The target was a putative quinol monooxygenase from Rhodococcus: MTVTTLARYEVDAESLQGVLDALLVAARLTRAEAGNLYFHAYVTDNDSIVLLEGWESQASLDEHRRTDHFQDVILGEIAPRLVSRAVETLHPAFEGEFS

The starting nanobody, numbered sequentially along its chain, was: QVQLVESGGGSVQAGGSLRLSCAASGRTFSINAMAWFRQAPGKERENVAVINLRDGSTYYAESVKGRFTISRDNAKNTVYLQMNSLKPEDTAVYYCAAGDPSGSRDPLDIAVYYWGQGTQVTVSS

In silico complex, binder last:
Amino acid sequence: MTVTTLARYEVDAESLQGVLDALLVAARLTRAEAGNLYFHAYVTDNDSIVLLEGWESQASLDEHRRTDHFQDVILGEIAPRLVSRAVETLHPAFEGEFS
Amino acid sequence: QVQLVESGGGSVQAGGSLRLSCAASGRTFSINAMAWFRQAPGKERENVAVINLRDGSTYYAESVKGRFTISRDNAKNTVYLQMNSLKPEDTAVYYCAAGDPSGSRDPLDIAVYYWGQGTQVTVSS
């Protein structure tokens, strides 16, 4: 069963570009993972970062969280630069028809 | 990386108590929530308790509410699960977990980045 996650990163304006530079590295490596369906990154008008991620299964997401780019870049480099972060699982509002 | 080491598991008679400990080491700044999960034979792993490391708030599964208490020490590198009024259905391997709190309406829905090895709790009749 596929898993969709939404992550929101809050960051000071001074840190935004540095976080985005590191995130690009992590995004490239994440999109190369066999279990990744998509990895989309957005910047809001309030300079928040939003990540929308699709995974083939919970096992694929668990494997992602053990990778070097998650551990070293997301948690090691990006997370200390954030004001806050939150991650939640999303569920399809509609079956198949509007995906 | 963060390493999680559980201790305190064992056997106890129904109605008894146990206290589990989970020591976190390494890049502990990278985690904002810790939790206890359990897995009984033939069942899926379930979250039983969460503590938010930033504000100290705690949350419990309905099946353990009022009997189990999650807490942390002053150094904030160790969390505990005090389990009182234990029942045979509490028998499981208990796992420490660490990650981020969910932004969702279910506070037991946390993003787990690290798991401990598990410690066995057995409650006999």
């Amino acid at each position: 069963m596929t898993v969709t996650t939404l992550a929101r990163y809050e960051v000071d304006a001074e840190s935004l570009q540095g976080v985005l530079d590191a995130l690009l590295v992590a995004a490239r490596l994440t999109r190369a993972e066999a279990g990744n369906l998509y990895f989309h990154a957005y910047v809001t008008d309030n300079d928040s970062i939003v990540l929308l991620e699709g995974w083939e299964s919970q096992a694929s997401l668990d494997e992602h969280r053990r990778t070097d780019h998650f551990q070293d870049v997301i948690l090691g480099e990006i997370a200390p630069r954030l004001v806050s972060r939150a991650v939640e699982t999303l569920h399809p509002a509609f079956e198949g028809e509007f995906s | 990386q963060v390493q999680l080491v559980e201790s305190g598991g064992g056997s106890v008679q129904a109605g008894g108590s146990l206290r589990l400990s989970c020591a976190a080491s390494g890049r502990t700044f990278s985690i904002n929530a810790m939790a206890w999960f359990r897995q009984a034979p033939g069942k899926e792993r379930e979250n039983v308790a969460v503590i938010n490391l930033r504000d100290g708030s705690t949350y419990y599964a309905e099946s353990v509410k009022g009997r189990f208490t999650i807490s942390r020490d002053n150094a904030k590198n160790t969390v505990y699960l005090q389990m009182n009024s234990l029942k045979p259905e509490d028998t499981a391997v208990y796992y420490c977990a660490a990650g981020d709190p969910s932004g969702s309406r279910d506070p037991l829905d946390i993003a787990v980045y690290y798991w401990g090895q598990g410690t066995q709790v057995t409650v006999s009749s």

All structures and effects on binding here are a model's educated guesses, not measurements.

## Mutant 1: position 113

The first substitution was Y to W at position 113 in the binder's CDR3, where the tyrosine lay against the target's helical residues R65, F70 and L75. Predicted affinity was lower, and the starting design remained the baseline. The model could not place the mutant reliably, perhaps because the larger indole fitted this site poorly.

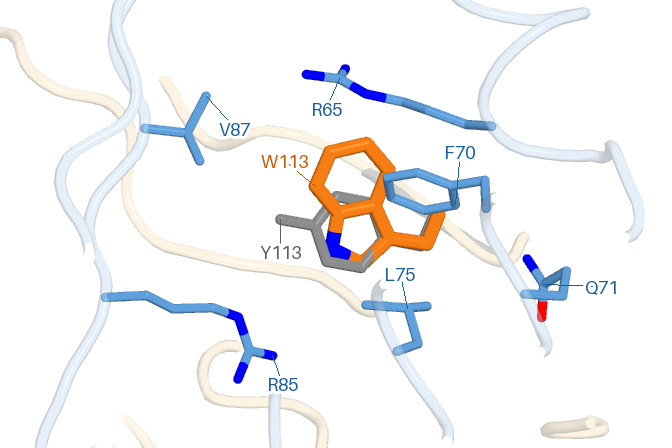
Y to W at 113, overlaid on the earlier pose, with the old side chain gray, the new one orange and target residues, including R65, F70 and L75, blue. Here and below, any dashes link polar atoms that lie close in one sampled model; the text goes by what most predictions agree on, which may be fewer bonds.

## Mutant 2: positions 54 and 114

This mutant combined R to W at position 54 in CDR2 with Y to T at position 114 in CDR3. R54 grazed target V83, while Y114 touched L75 and hydrogen-bonded to Q71. Computed binding went down sharply, leaving no dependable pose. Threonine may have been too short to replace the ring, but neither substitution was tested alone.

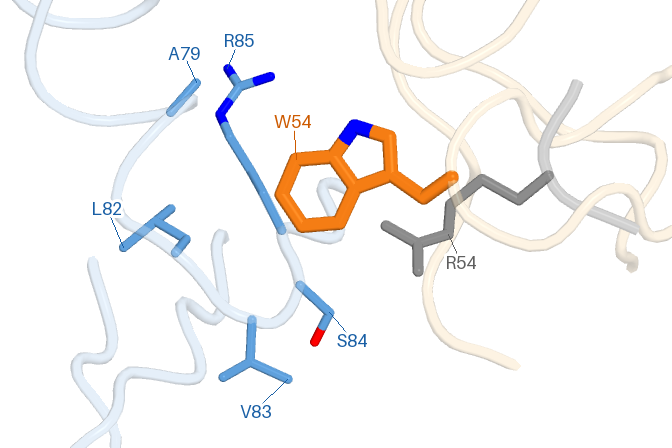
R to W at 54, beside target V83, S84 and R85.

## Mutant 3: position 102

Next came S to Y at position 102 in CDR3, where the serine only brushed V87 and E88 on the target's strand. The mutant ranked higher and became the baseline. Tyrosine lay across target V87, E88 and T89 and hydrogen-bonded to R65. That extra reach probably outweighed the loss of binder A111's contact with V87.

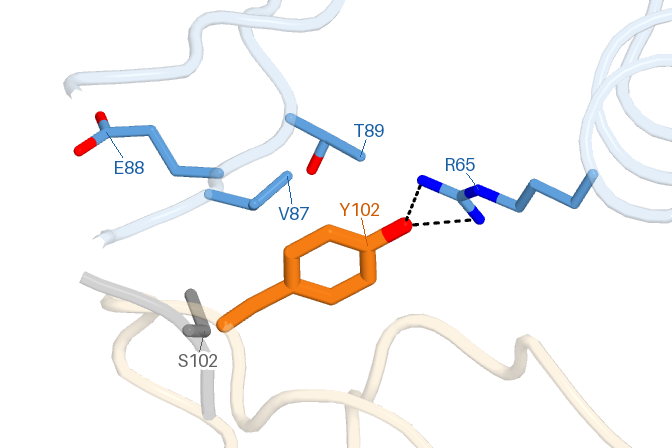
S to Y at 102, with target R65, V87, E88 and T89.

## Mutant 4: position 113

Y to F at position 113 removed the hydroxyl from the ring contacting target R65, F70 and L75, at a residue whose backbone now bonded to Q71. This was predicted to destabilize the complex greatly, and the pose became uncertain. With tryptophan also disfavored, the site seemed to need tyrosine's particular shape and polar tip.

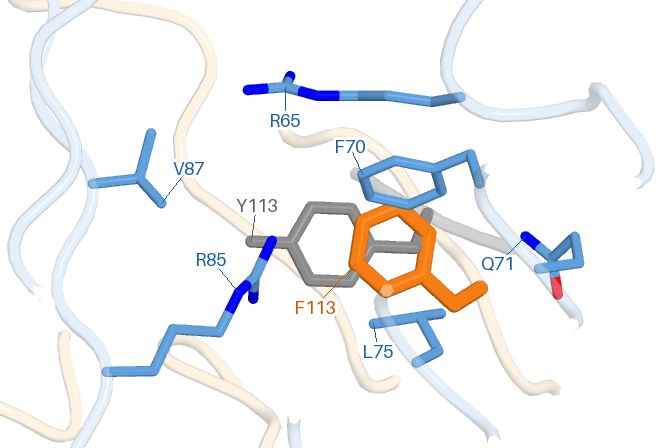
Y to F at 113, among target R65, F70, Q71 and L75.

## Mutant 5: position 32

In CDR1, N to G at position 32 removed a side chain that just reached target R85. The mutant was far inferior by the score and could not be placed with confidence. So faint a contact did not explain the drop.

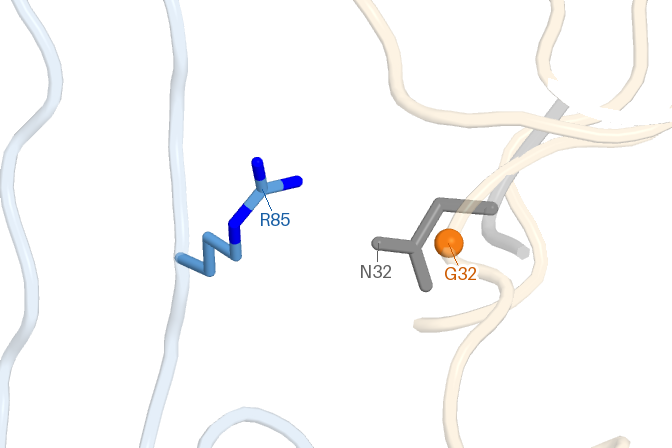
N to G at 32, near target R85.

## Mutant 6: positions 32 and 102

Here N to G at position 32 came with Y to S at position 102. N32 had skimmed target R85, and Y102 had engaged R65, V87, E88 and T89. Predicted affinity was much higher, making this the baseline.

G32 made no lasting target contact, and S102 rested against E88. The binder shifted, and its R27 gained a salt bridge to target D68 and side-chain contacts with Q71. Links from binder F29 to P80, S30 to R85 and Y113 to L75 were lost.

Since S102 was the original residue, G32 alone distinguished this design from the start. Glycine therefore helped alongside S102 but hurt alongside Y102. It may have let CDR1 settle into an arrangement that the bulky tyrosine obstructed.

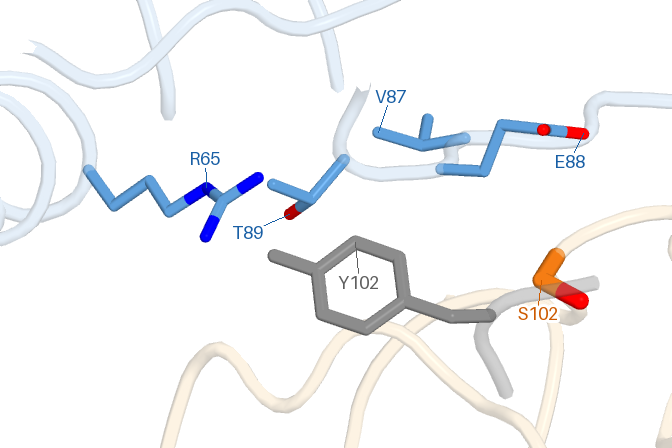
Y to S at 102, with target R65, V87, E88 and T89.

## Mutant 7: position 103

G to A at position 103 added a methyl group where CDR3 lightly touched target A86. Computed binding fell steeply. Alanine contacted A86, V87 and E88 and made a backbone hydrogen bond with V87, but binder R27 lost its hold on D68 and Q71. The gain at the strand apparently came at a greater cost on the helical side.

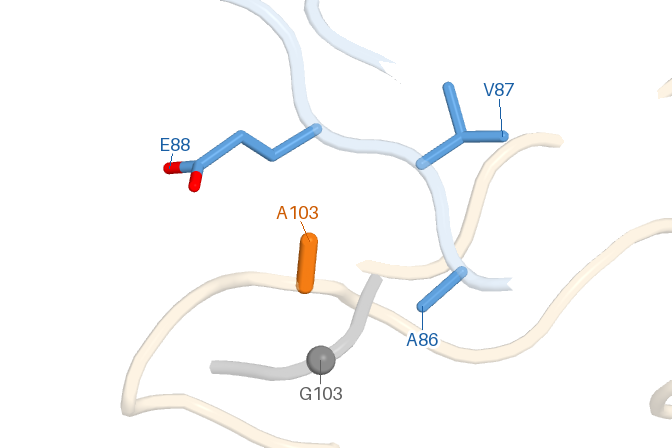
G to A at 103, against target A86, V87 and E88.

## Mutant 8: position 100

The substitution was D to S at position 100 in CDR3, whose aspartate touched target V87 and formed a salt bridge with R85. The mutant ranked far lower, with no trustworthy pose. A short, neutral serine could not supply the countercharge to R85, which was the likely cause.

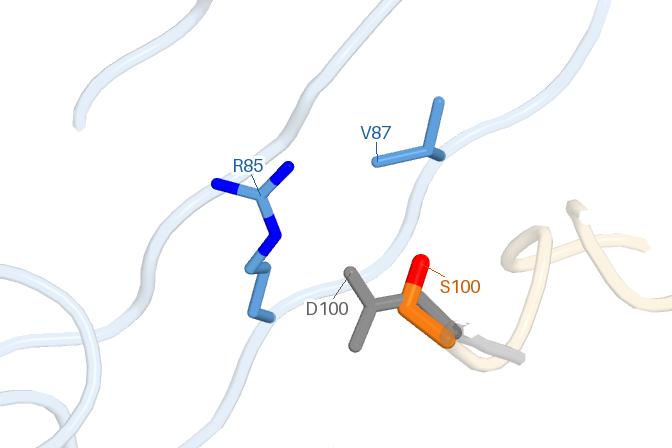
D to S at 100, overlaid on the earlier pose, with target R85 and V87.

## Mutant 9: position 29

F to W at position 29 enlarged the CDR1 side chain resting on target L75. Predicted affinity was much lower. Tryptophan lay against G76 and P80 instead, and although binder S30 regained its bond to R85, R27 let go of D68 and Q71. The larger ring may have displaced the loop.

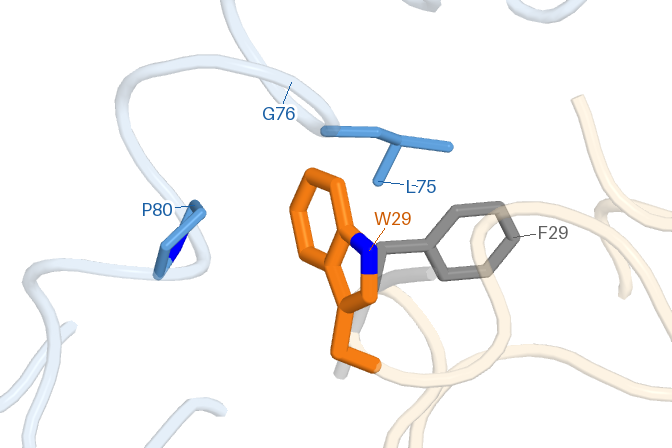
F to W at 29, the old binder overlaid on the new pose, with target L75, G76 and P80.

## Mutant 10: position 102

S to P at position 102 replaced the serine leaning on target E88. By the score, the mutant was markedly inferior. Proline made only glancing contact with A86, V87 and E88, and binder R27 again lost D68 and the side chain of Q71. A more rigid CDR3 may have changed how the whole binder sat.

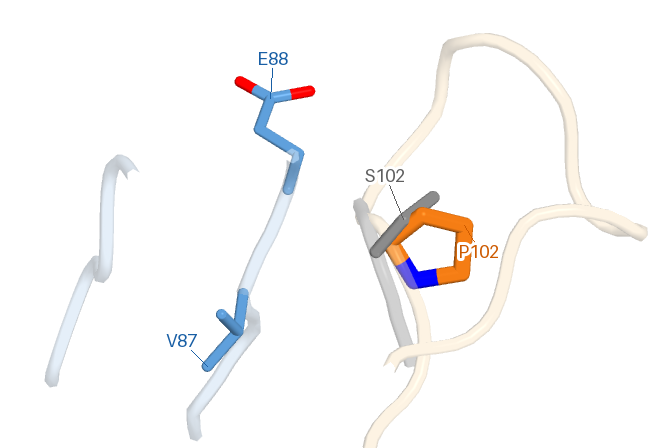
S to P at 102, beside target V87 and E88.

## Mutant 11: positions 29 and 112

F to L at position 29 was paired with V to T at position 112 in CDR3. F29 contacted target L75, and V112 grazed R65. The pair was predicted to destabilize the complex severely. T112 still grazed R65, but L29 found no stable partner, and binder R27 left D68 and Q71. That pointed toward leucine, without isolating it.

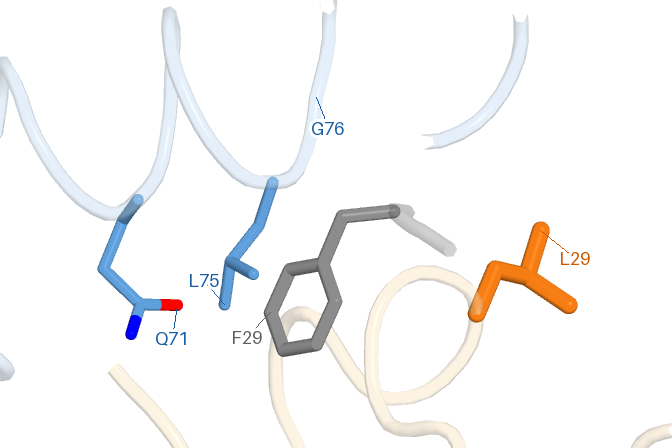
F to L at 29, near target Q71, L75 and G76.

## Mutant 12: position 114

Y to K at position 114 replaced a tyrosine that touched target L75 and hydrogen-bonded to Q71 and the R65 backbone. Computed binding went far down, and the model found no convincing pose. Lysine lacked the flat ring and may have been repelled by R65.

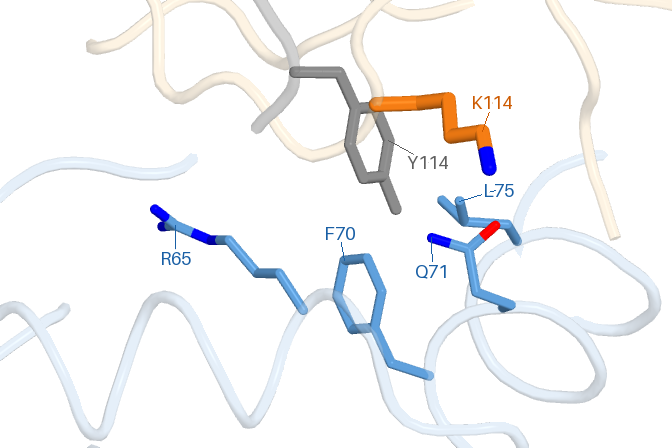
Y to K at 114, with target R65, Q71 and L75.

## Mutant 13: positions 27 and 104

This mutant carried R to H at position 27 in CDR1 and S to T at position 104 in CDR3. R27 bonded to target Q71 and formed salt bridges with D68 and D72, whereas S104 had no regular contact. It ranked much lower, its placement unresolved. Shorter, mostly neutral histidine would hardly sustain those bridges, though threonine may have contributed.

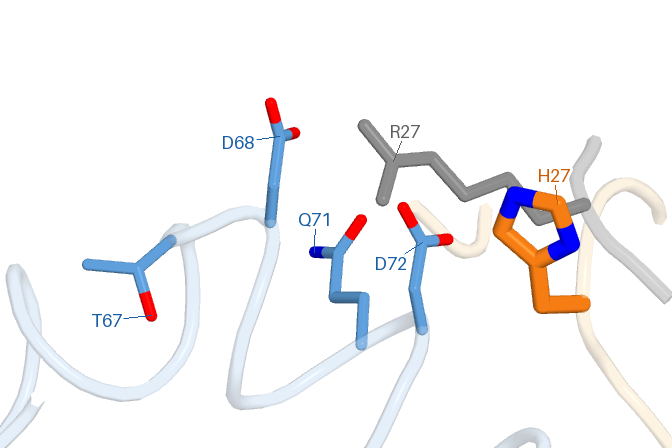
R to H at 27, overlaid on the earlier pose, with target D68, Q71 and D72.

## Mutant 14: positions 29 and 111

F to L at position 29 came with A to D at position 111, altering residues that touched target L75 and V87, respectively. Predicted affinity was far lower, and no reliable pose emerged. A carboxylate against nonpolar V87 was plausibly costly, but its effect could not be separated from leucine's.

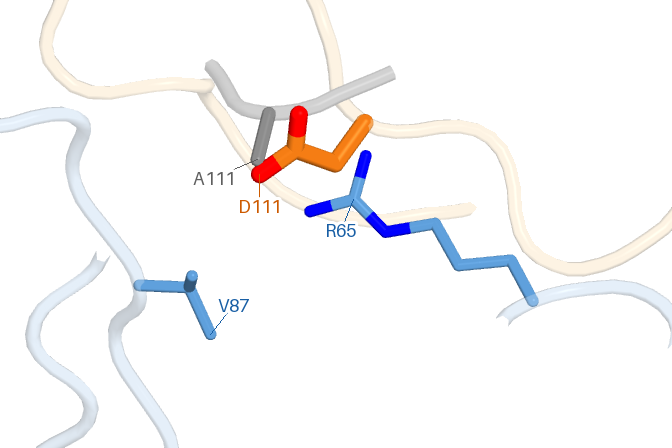
A to D at 111, near target R65 and V87.

## Mutant 15: position 29

F to I at position 29 put an aliphatic side chain where the ring met target L75. This was predicted to stabilize the complex, and the mutant became the baseline. Isoleucine kept the L75 contact. Binder S30 regained its backbone bond to R85, Y114 settled against R65, and Y113 recovered L75 while losing a hydrogen bond to R85. Isoleucine's compact, β-branched shape may have left its neighbors room while holding L75, which leucine had not done in mutant 11.

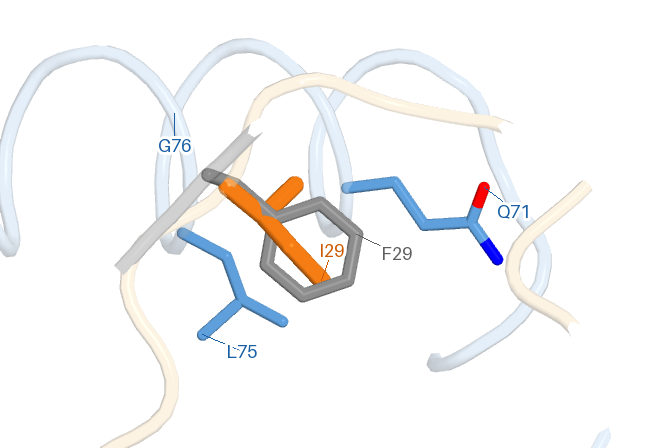
F to I at 29, with target Q71, L75 and G76.

## Mutant 16: position 30

S to W at position 30 in CDR1 replaced a serine that sat against target A79 and P80, its backbone bonded to L75 and R85. The mutant ranked far lower. Tryptophan contacted only L75, and the binder's Q1 and V2 lost interactions with target R66 and Q71. The indole was probably too large for this close approach.

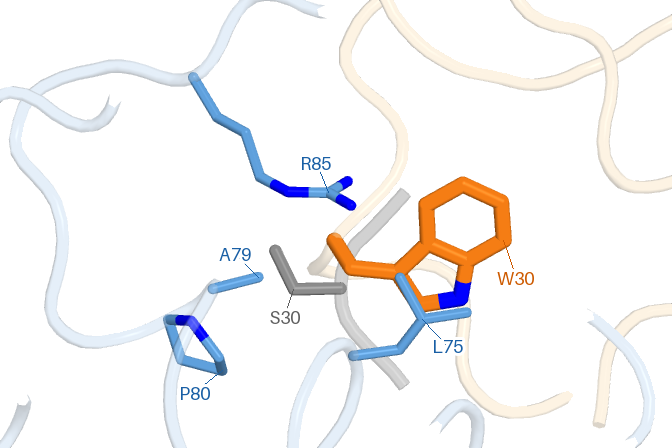
S to W at 30, among target L75, A79, P80 and R85.

## What the predictions favor

The best design was mutant 15, which ranked far above the start and had a confidently modelled interface. It retained N to G at position 32 and F to I at position 29.

Its sequence was: QVQLVESGGGSVQAGGSLRLSCAASGRTISIGAMAWFRQAPGKERENVAVINLRDGSTYYAESVKGRFTISRDNAKNTVYLQMNSLKPEDTAVYYCAAGDPSGSRDPLDIAVYYWGQGTQVTVSS

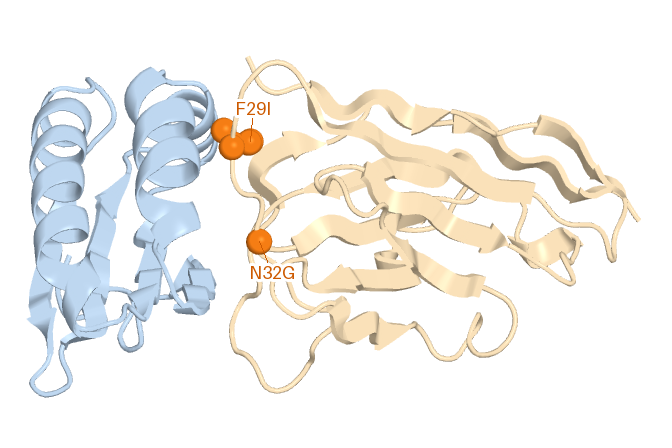
The final complex, with the target pale blue, the binder pale orange and the changed side chains as orange spheres.

The predictions favored a binder that spanned the target's helical surface and strand, with a charged anchor on each: R27 against target D68 and D72, and D100 against target R85. Between them, they favored isoleucine at 29 and tyrosines at 113 and 114 around target L75, with both tyrosines also meeting R65. The small binder residues S30, A111 and G103 suited the close approaches to target P80, V87 and A86, while glycine at 32 was favored with serine at 102.

They disfavored tryptophan at 29, 30 or 113, proline at 102, tyrosine at 102 together with G32, and loss of either anchor's charge or either tyrosine. New local contacts never made up for pulling binder R27 away from target D68 and Q71.